Designing a minibinder against the endoribonuclease YbeY

Target, YbeY from Caldalkalibacillus thermarum: MIKVQIQDNHALLEEQHVRLLEELVATAARILNLGEGEISITLVNEEEIRELNRQYRNKDRPTDVLSFPMYEAEEWPQVLKTGEYLMLGDIIISVPRARAQAKELGHSFERELGFLLVHGLLHLVGYDHQDEESAQRMFQKQEDILSAHRLFR

Starting binder: GKEEIIELLEELLKNPDLTPSERRQLERMKRKAKEGQKFYDRDGRPKVPGGPNRVFRRQLRRVLRRLRRQNRDNPELRRIVRALEELLRRLQ

Co-folded model of the target and the binder:
Amino acid sequence: MIKVQIQDNHALLEEQHVRLLEELVATAARILNLGEGEISITLVNEEEIRELNRQYRNKDRPTDVLSFPMYEAEEWPQVLKTGEYLMLGDIIISVPRARAQAKELGHSFERELGFLLVHGLLHLVGYDHQDEESAQRMFQKQEDILSAHRLFR
Amino acid sequence: GKEEIIELLEELLKNPDLTPSERRQLERMKRKAKEGQKFYDRDGRPKVPGGPNRVFRRQLRRVLRRLRRQNRDNPELRRIVRALEELLRRLQ
Repeated sequence: MIKVQIQDNHALLEEQHVRLLEELVATAARILNLGEGEISITLVNEEEIRELNRQYRNKDRPTDVLSFPMYEAEEWPQVLKTGEYLMLGDIIISVPRARAQAKELGHSFERELGFLLVHGLLHLVGYDHQDEESAQRMFQKQEDILSAHRLFR
Repeated sequence: GKEEIIELLEELLKNPDLTPSERRQLERMKRKAKEGQKFYDRDGRPKVPGGPNRVFRRQLRRVLRRLRRQNRDNPELRRIVRALEELLRRLQ
């Protein structure tokens, strides 16, 4: 079971959305066969995520999600073998950016929020989309997780 | 900052009362402090920023709390734990 720590200092989400994030992490953990561990999710406004981008990237552009993994992709076989407590890492989501993107893409806020969380989580566990094959594997896994919650494209 | 955390983690790793799991986690924490924490934006490209994250800090606090309870009469450990707790407080 992956413990979910959510910080929403500006009350950007309603309780139903917080529950959705927790349920998505539980579903992802089941699908990915993860043991016990922890993930941190921080909900921020655009100013806050721009500040974080400046602090950590020394460049800025608006972004919708940042992920800070504790594990490199190549470490995962050994991590799973030891069965250690999983310190997955942090995901930071800009809620206003997610709302704007849902509108631009013509789908629900819940779908966009869930996508950003799942996308960030998959990066924490070593997925990437740098080439066509890895992108396909990652996107299929995202769809498997999101579809379990009826979050359609 | 970063040098202080690494030095204190190295001292903590000498403690024989660490469980194997805790030892692996502390070694990982030390490595992340030395190398900086990678992060990904939506495009998934690795970047090299510095700094510990909330999961790192939370797990370190749990380990420190356990060691403090198990080693109440160890002044050297108490000093290390206190110094790390102070550094973690400043990072919040």

All structures and binding effects described here were computed, and none was measured.

Trial 1. Together, R28D, Y40T and D41Q in the starting binder were predicted to disfavor binding. In the binder's second helix, R28 had formed salt bridges with target E75 and E84, while Y40, in its first strand, had paired with the backbone of target S67 and rested against P69 and H123. The variant had no reliable pose, so its contacts could not be read. An aspartate facing glutamates and the loss of an aromatic ring were both plausible costs.

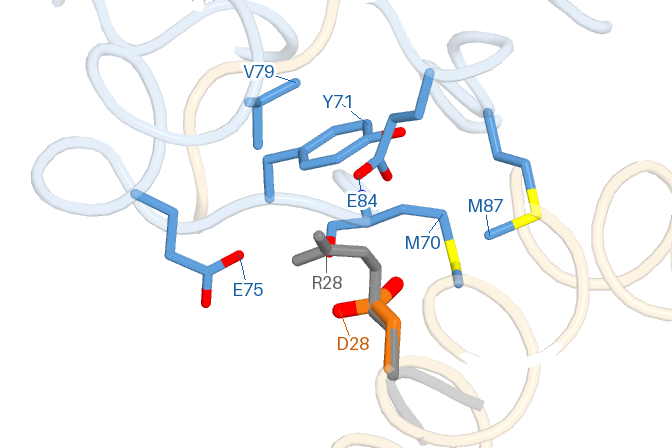
R28D near target M70, E75 and E84, with the variant laid onto the earlier pose, the old side chain gray, the new one orange and target residues blue. The close-ups each come from a single predicted structure, whose polar contacts are dashed; only those that persist from model to model count as bonds in the text.

Trial 2. With R42A and P49N, the binder was predicted to bind about as tightly as the starting design, which remained the template. Alanine at loop position 42 gave up a salt bridge to target D64 and packing against F115. Binder N49 added hydrogen bonding to the backbone of target Q55 and Y56, which may have offset the loss.

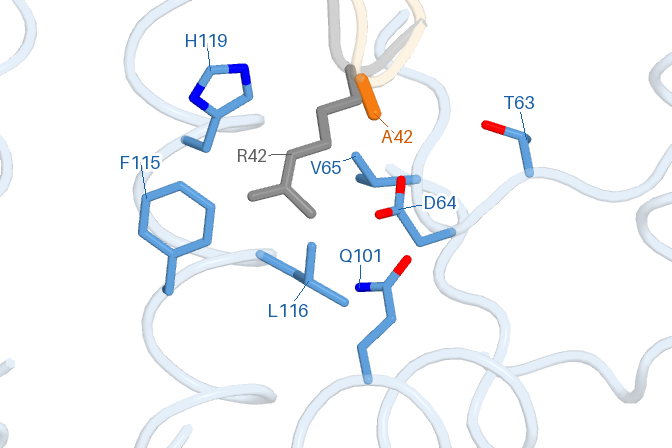
R42A beside target D64, F115 and H119.

Trial 3. Introducing P46A greatly increased the predicted affinity, and this variant became the template. The proline, in the binder's second strand, had only grazed target Q130. The alanine lay against target R57, which binder D41 and G44 now also reached, and binder D43 gained a salt bridge to target K59. Proline restricts the backbone and lacks an amide hydrogen, so removing it may have let this hairpin settle against the target.

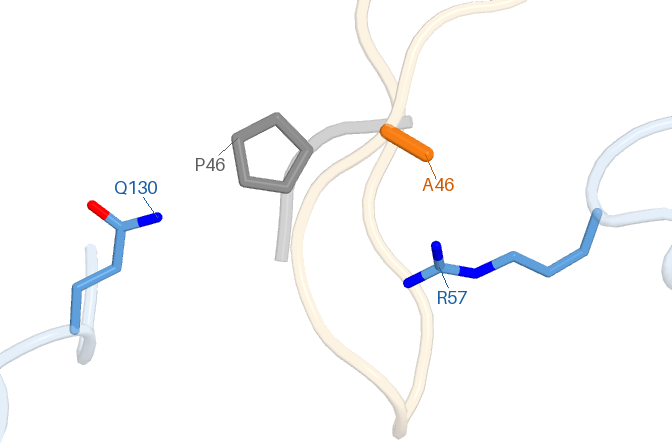
P46A with target R57 and Q130.

Trial 4. The R24D and D41Q variant's predicted engagement with the target faded, and the template was kept. In the binder's second helix, D24 turned a salt bridge with target E84 into a meeting of like charges. Binder Q41 still lay against target R57 and L66 but lost the aspartate's salt bridge to R57. Either loss of charge pairing could have been responsible.

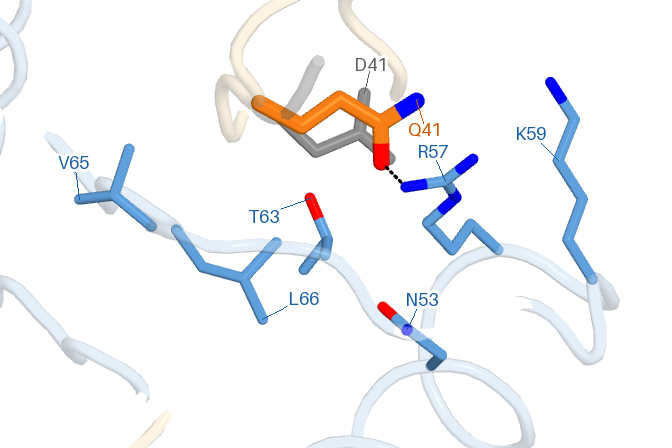
D41Q near target R57, K59 and L66.

Trial 5. The combination of S21G, F39L and K47Q was predicted to be beneficial for binding, and it became the template. In the binder's first strand, L39 retained the phenylalanine's contacts with target Y56, L66 and F68, though not with R57. Neither binder G21 nor Q47 touched the target consistently. Binder M29 gained packing on target M70 while several hairpin contacts disappeared, so the interface offered no clear explanation.

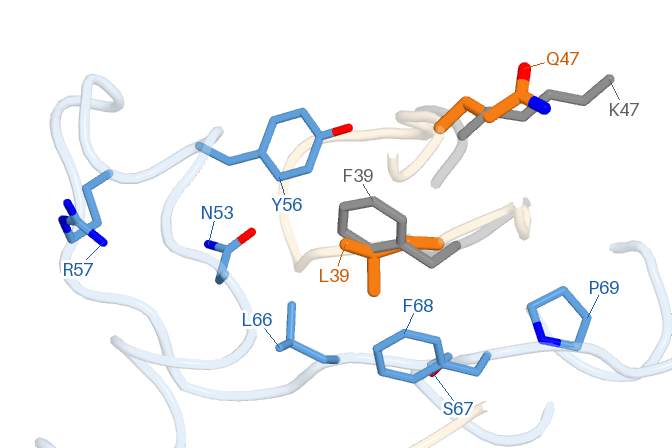
F39L and K47Q, with target Y56, R57, L66 and F68.

Trial 6. Q25H, Q37M and R66H together had a neutral influence on predicted binding and were not carried forward. Binder H25 left target M70 for Y71, M87 and the backbone of Y85. Binder M37 settled against target F68, and H66, in the third helix, reached target M87 as well as Y85. Binder L39 meanwhile lost touch with target L66, so gains and losses may have balanced.

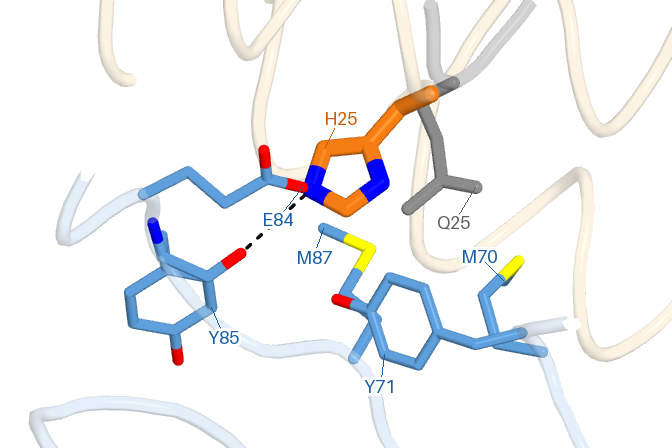
Q25H among target M70, Y71, Y85 and M87.

Trial 7. With R42K, A46P and R65G, the binder was predicted to bind far more loosely, and the template stood. Binder K42 kept the salt bridge to target D64 but lost packing on V65 and F115. Neither P46 nor G65 contacted the target steadily, although their predecessors had only brushed it. Given trial 3, the returning proline was the leading suspect, but glycine could also have weakened the third helix.

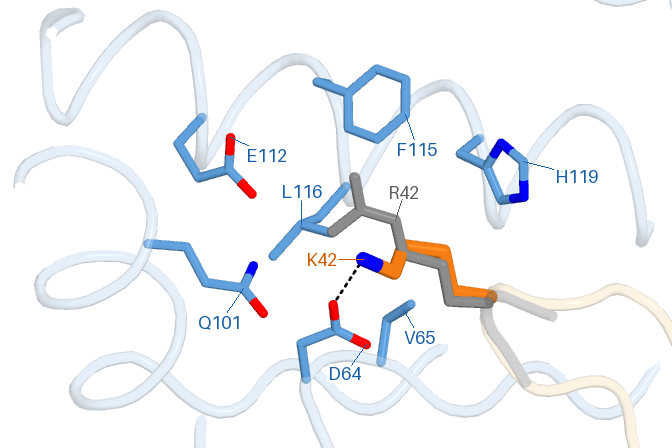
R42K near target D64, V65, F115 and H119.

Trial 8. Introducing L39F and R66H increased the predicted affinity, and both entered the template. The restored binder F39 reached target R57 in addition to Y56, L66 and F68, while H66 again spanned target Y85 and M87. Flat rings plausibly suited these largely hydrophobic patches, though neither replacement was tested alone. The result also suggested that F39L had not driven the gain in trial 5.

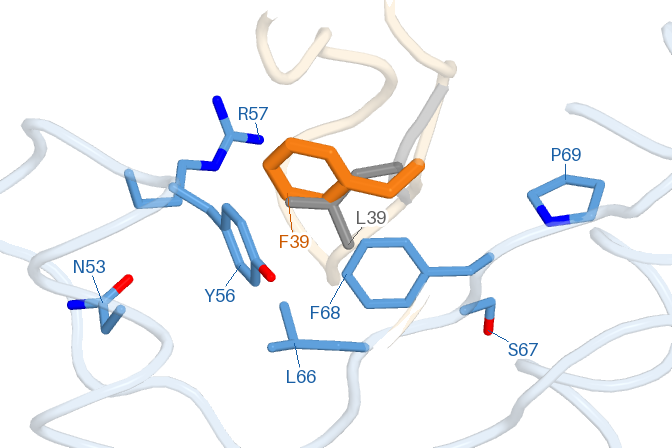
L39F against target Y56, R57, L66 and F68.

Trial 9. The D43N variant's predicted engagement remained steady, and the template kept its aspartate. In the binder's hairpin loop, a salt bridge to target R61 became a hydrogen bond to the same residue. A neutral polar side chain apparently served as well as a charged one.

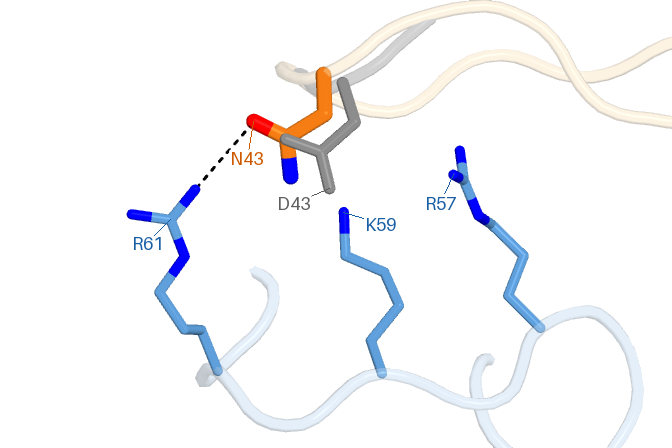
D43N near target R57, K59 and R61.

Trial 10. Relative to the template, Q25H, D43N and V48I were jointly predicted to be neutral and were set aside. Binder H25 again traded target M70 for Y71, Y85 and M87, and N43 only skimmed target R61. In the second strand, the larger I48 touched target F68 as well as Y56, but binder V55 lost contact with target D90. The interface was rearranged without evident benefit.

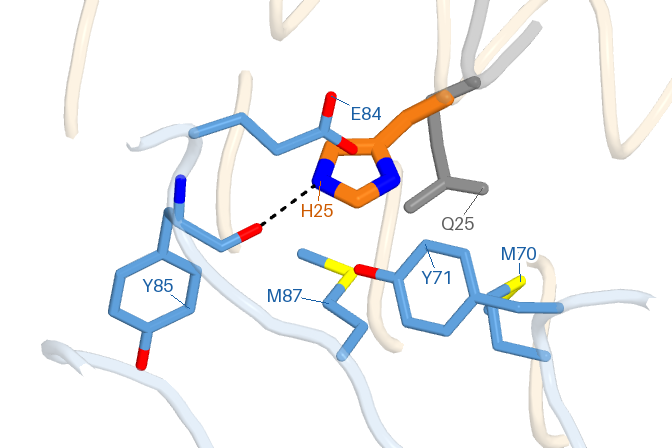
Q25H beside target M70, Y71, Y85 and M87.

Trial 11. M29L and V48I had little influence on predicted binding, so the template stayed. In the binder's second helix, L29 largely lost the methionine's packing on target M70, whereas I48 again reached target F68. Binder R65 also lost a salt bridge to target E38. These conservative hydrophobic exchanges seemed tolerated as a pair.

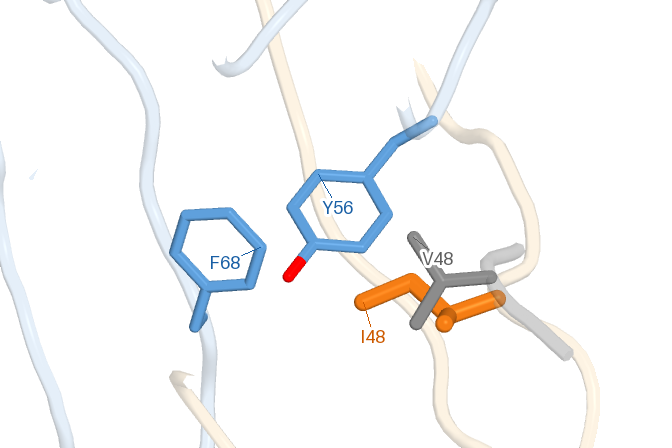
V48I against target Y56 and F68.

Trial 12. With K14A and D43N, the binder was predicted to bind much like the template, and neither was retained. Position 14, in the binder's first helix, made no lasting target contact with either side chain. Binder N43 gave up the salt bridge to target R61, again suggesting that this charge pair was dispensable.

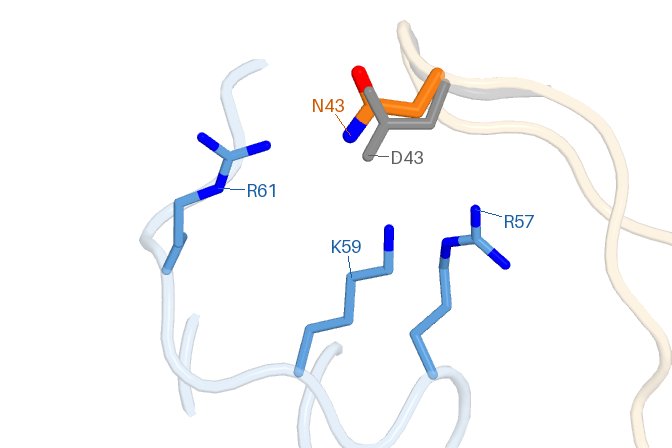
D43N with target R57, K59 and R61.

Trial 13. Introducing R45M, R54V and R58G increased the predicted affinity, giving a new template. Binder position 45 stayed clear of the target, and V54 brushed target L52 much as the arginine had. In the third helix, G58 surrendered hydrogen bonds to target S40 and T42 and a salt bridge to D90. These contacts did not explain the gain. Shedding arginines might have eased crowding of positive charge within the binder, but no single replacement could be credited.

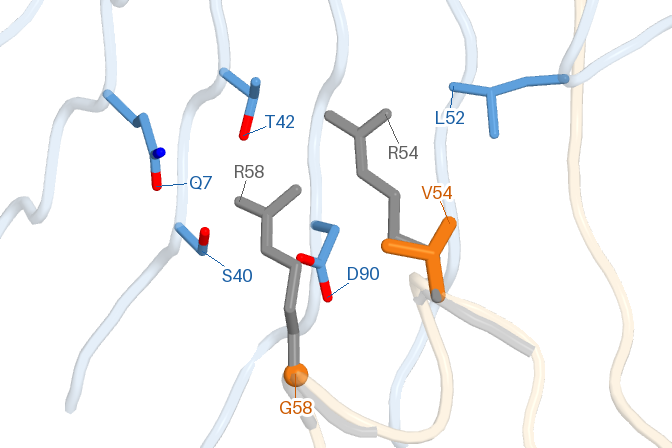
R58G and R54V near target S40, T42, L52 and D90.

Trial 14. The G44A and P49V variant's predicted engagement held steady, and it was not adopted. Neither new side chain touched the target consistently. Binder R42 gained backbone pairing with target V65 but lost packing on D64, and binder D43 lost its salt bridge to target K59. The hairpin seemed to shift without net gain.

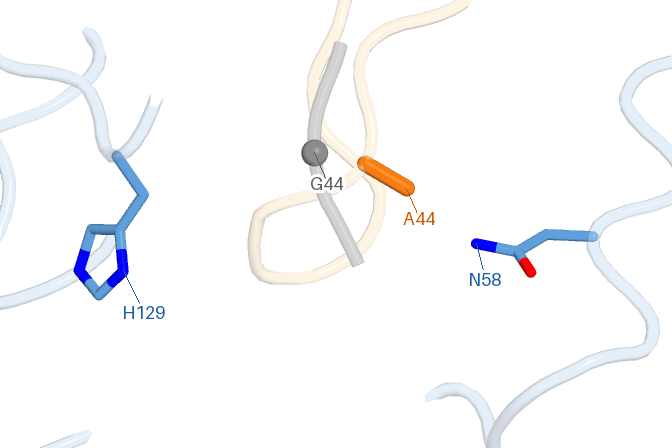
G44A near target N58 and H129.

Trial 15. R28A was predicted to be neutral for binding, and the template kept its arginine. The alanine lost the salt bridges to target E75 and E84 and most of the packing on M70 and Y71. Binder R24, a helical turn away, gained contacts with target Y71, V79 and E84 and may have compensated. Any harm from R28D in trial 1 was therefore more plausibly due to adding negative charge than to losing arginine.

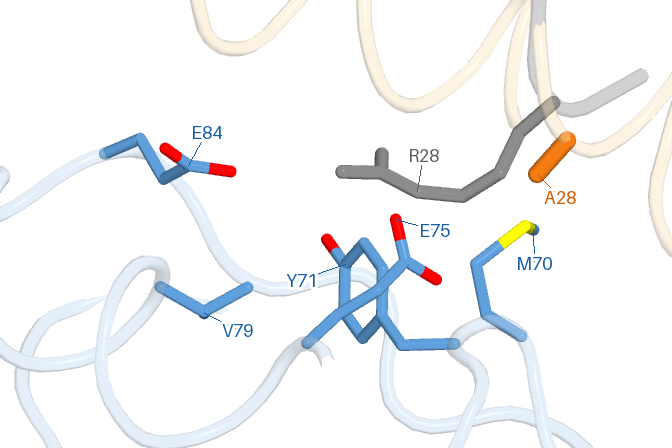
R28A facing target M70, Y71, E75 and E84.

Trial 16. Together, R42F, R62V and H66M were predicted to disfavor binding strongly, leaving the template in place. Binder F42 lay against target F115 and H119 but could not form a salt bridge with D64. Binder V62 exchanged a salt bridge to target D90 for packing on E38 and M87, and M66 lost target Y85. Hydrophobic contact apparently failed to make up for these losses, although the tolerance of R42A in trial 2 argued against blaming the D64 bridge alone.

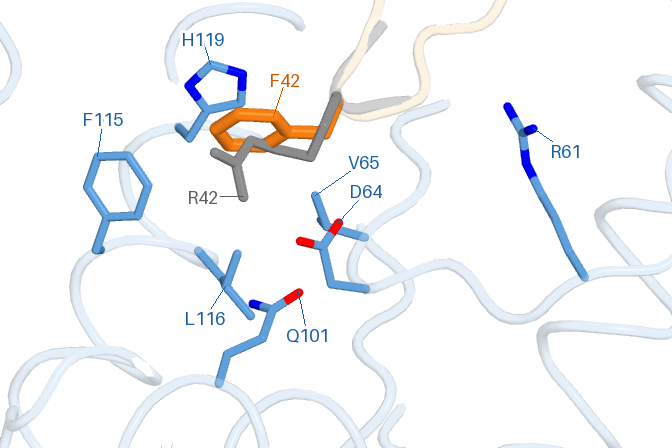
R42F near target D64, F115 and H119.

The best design came from trial 13 and was predicted to bind far better than the starting binder, with a confidently modelled interface. It carried S21G, R45M, P46A, K47Q, R54V, R58G and R66H.

Final binder: GKEEIIELLEELLKNPDLTPGERRQLERMKRKAKEGQKFYDRDGMAQVPGGPNVVFRGQLRRVLRHLRRQNRDNPELRRIVRALEELLRRLQ

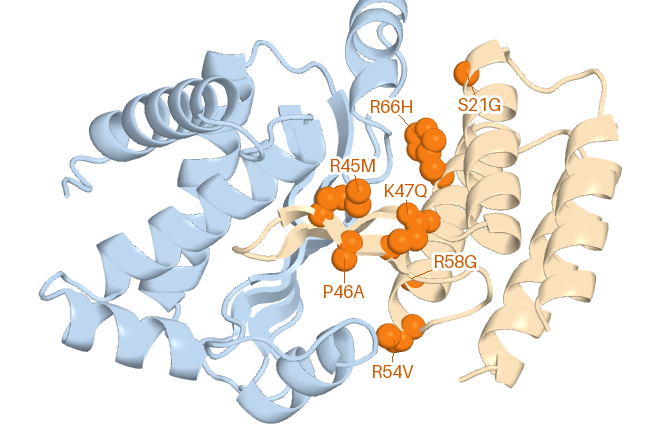
The final complex, with the target pale blue, the binder pale orange and side chains that differ from the start as orange spheres.

For this target, the predictions favored a binder hairpin laid along the target strand at L66 to F68. Alanine rather than proline at binder position 46 had the clearest support. The best model placed aromatic F39 against target Y56, L66 and F68, paired Y40 with the backbone of S67, and set D41 and R42 opposite target K59 and D64, respectively. On the helices, it used M29 against target M70, the H66 ring against Y85 and M87, and basic residues at 24, 28 and 62 opposite target E84, E75 and D90. Binder position 28 tolerated alanine and 43 tolerated asparagine, so not every salt bridge appeared necessary.

The predictions argued against proline at 46 and, on evidence from combined replacements only, against acidic residues at 24 or 28, glutamine at 41, and simultaneous hydrophobic replacements at 42, 62 and 66.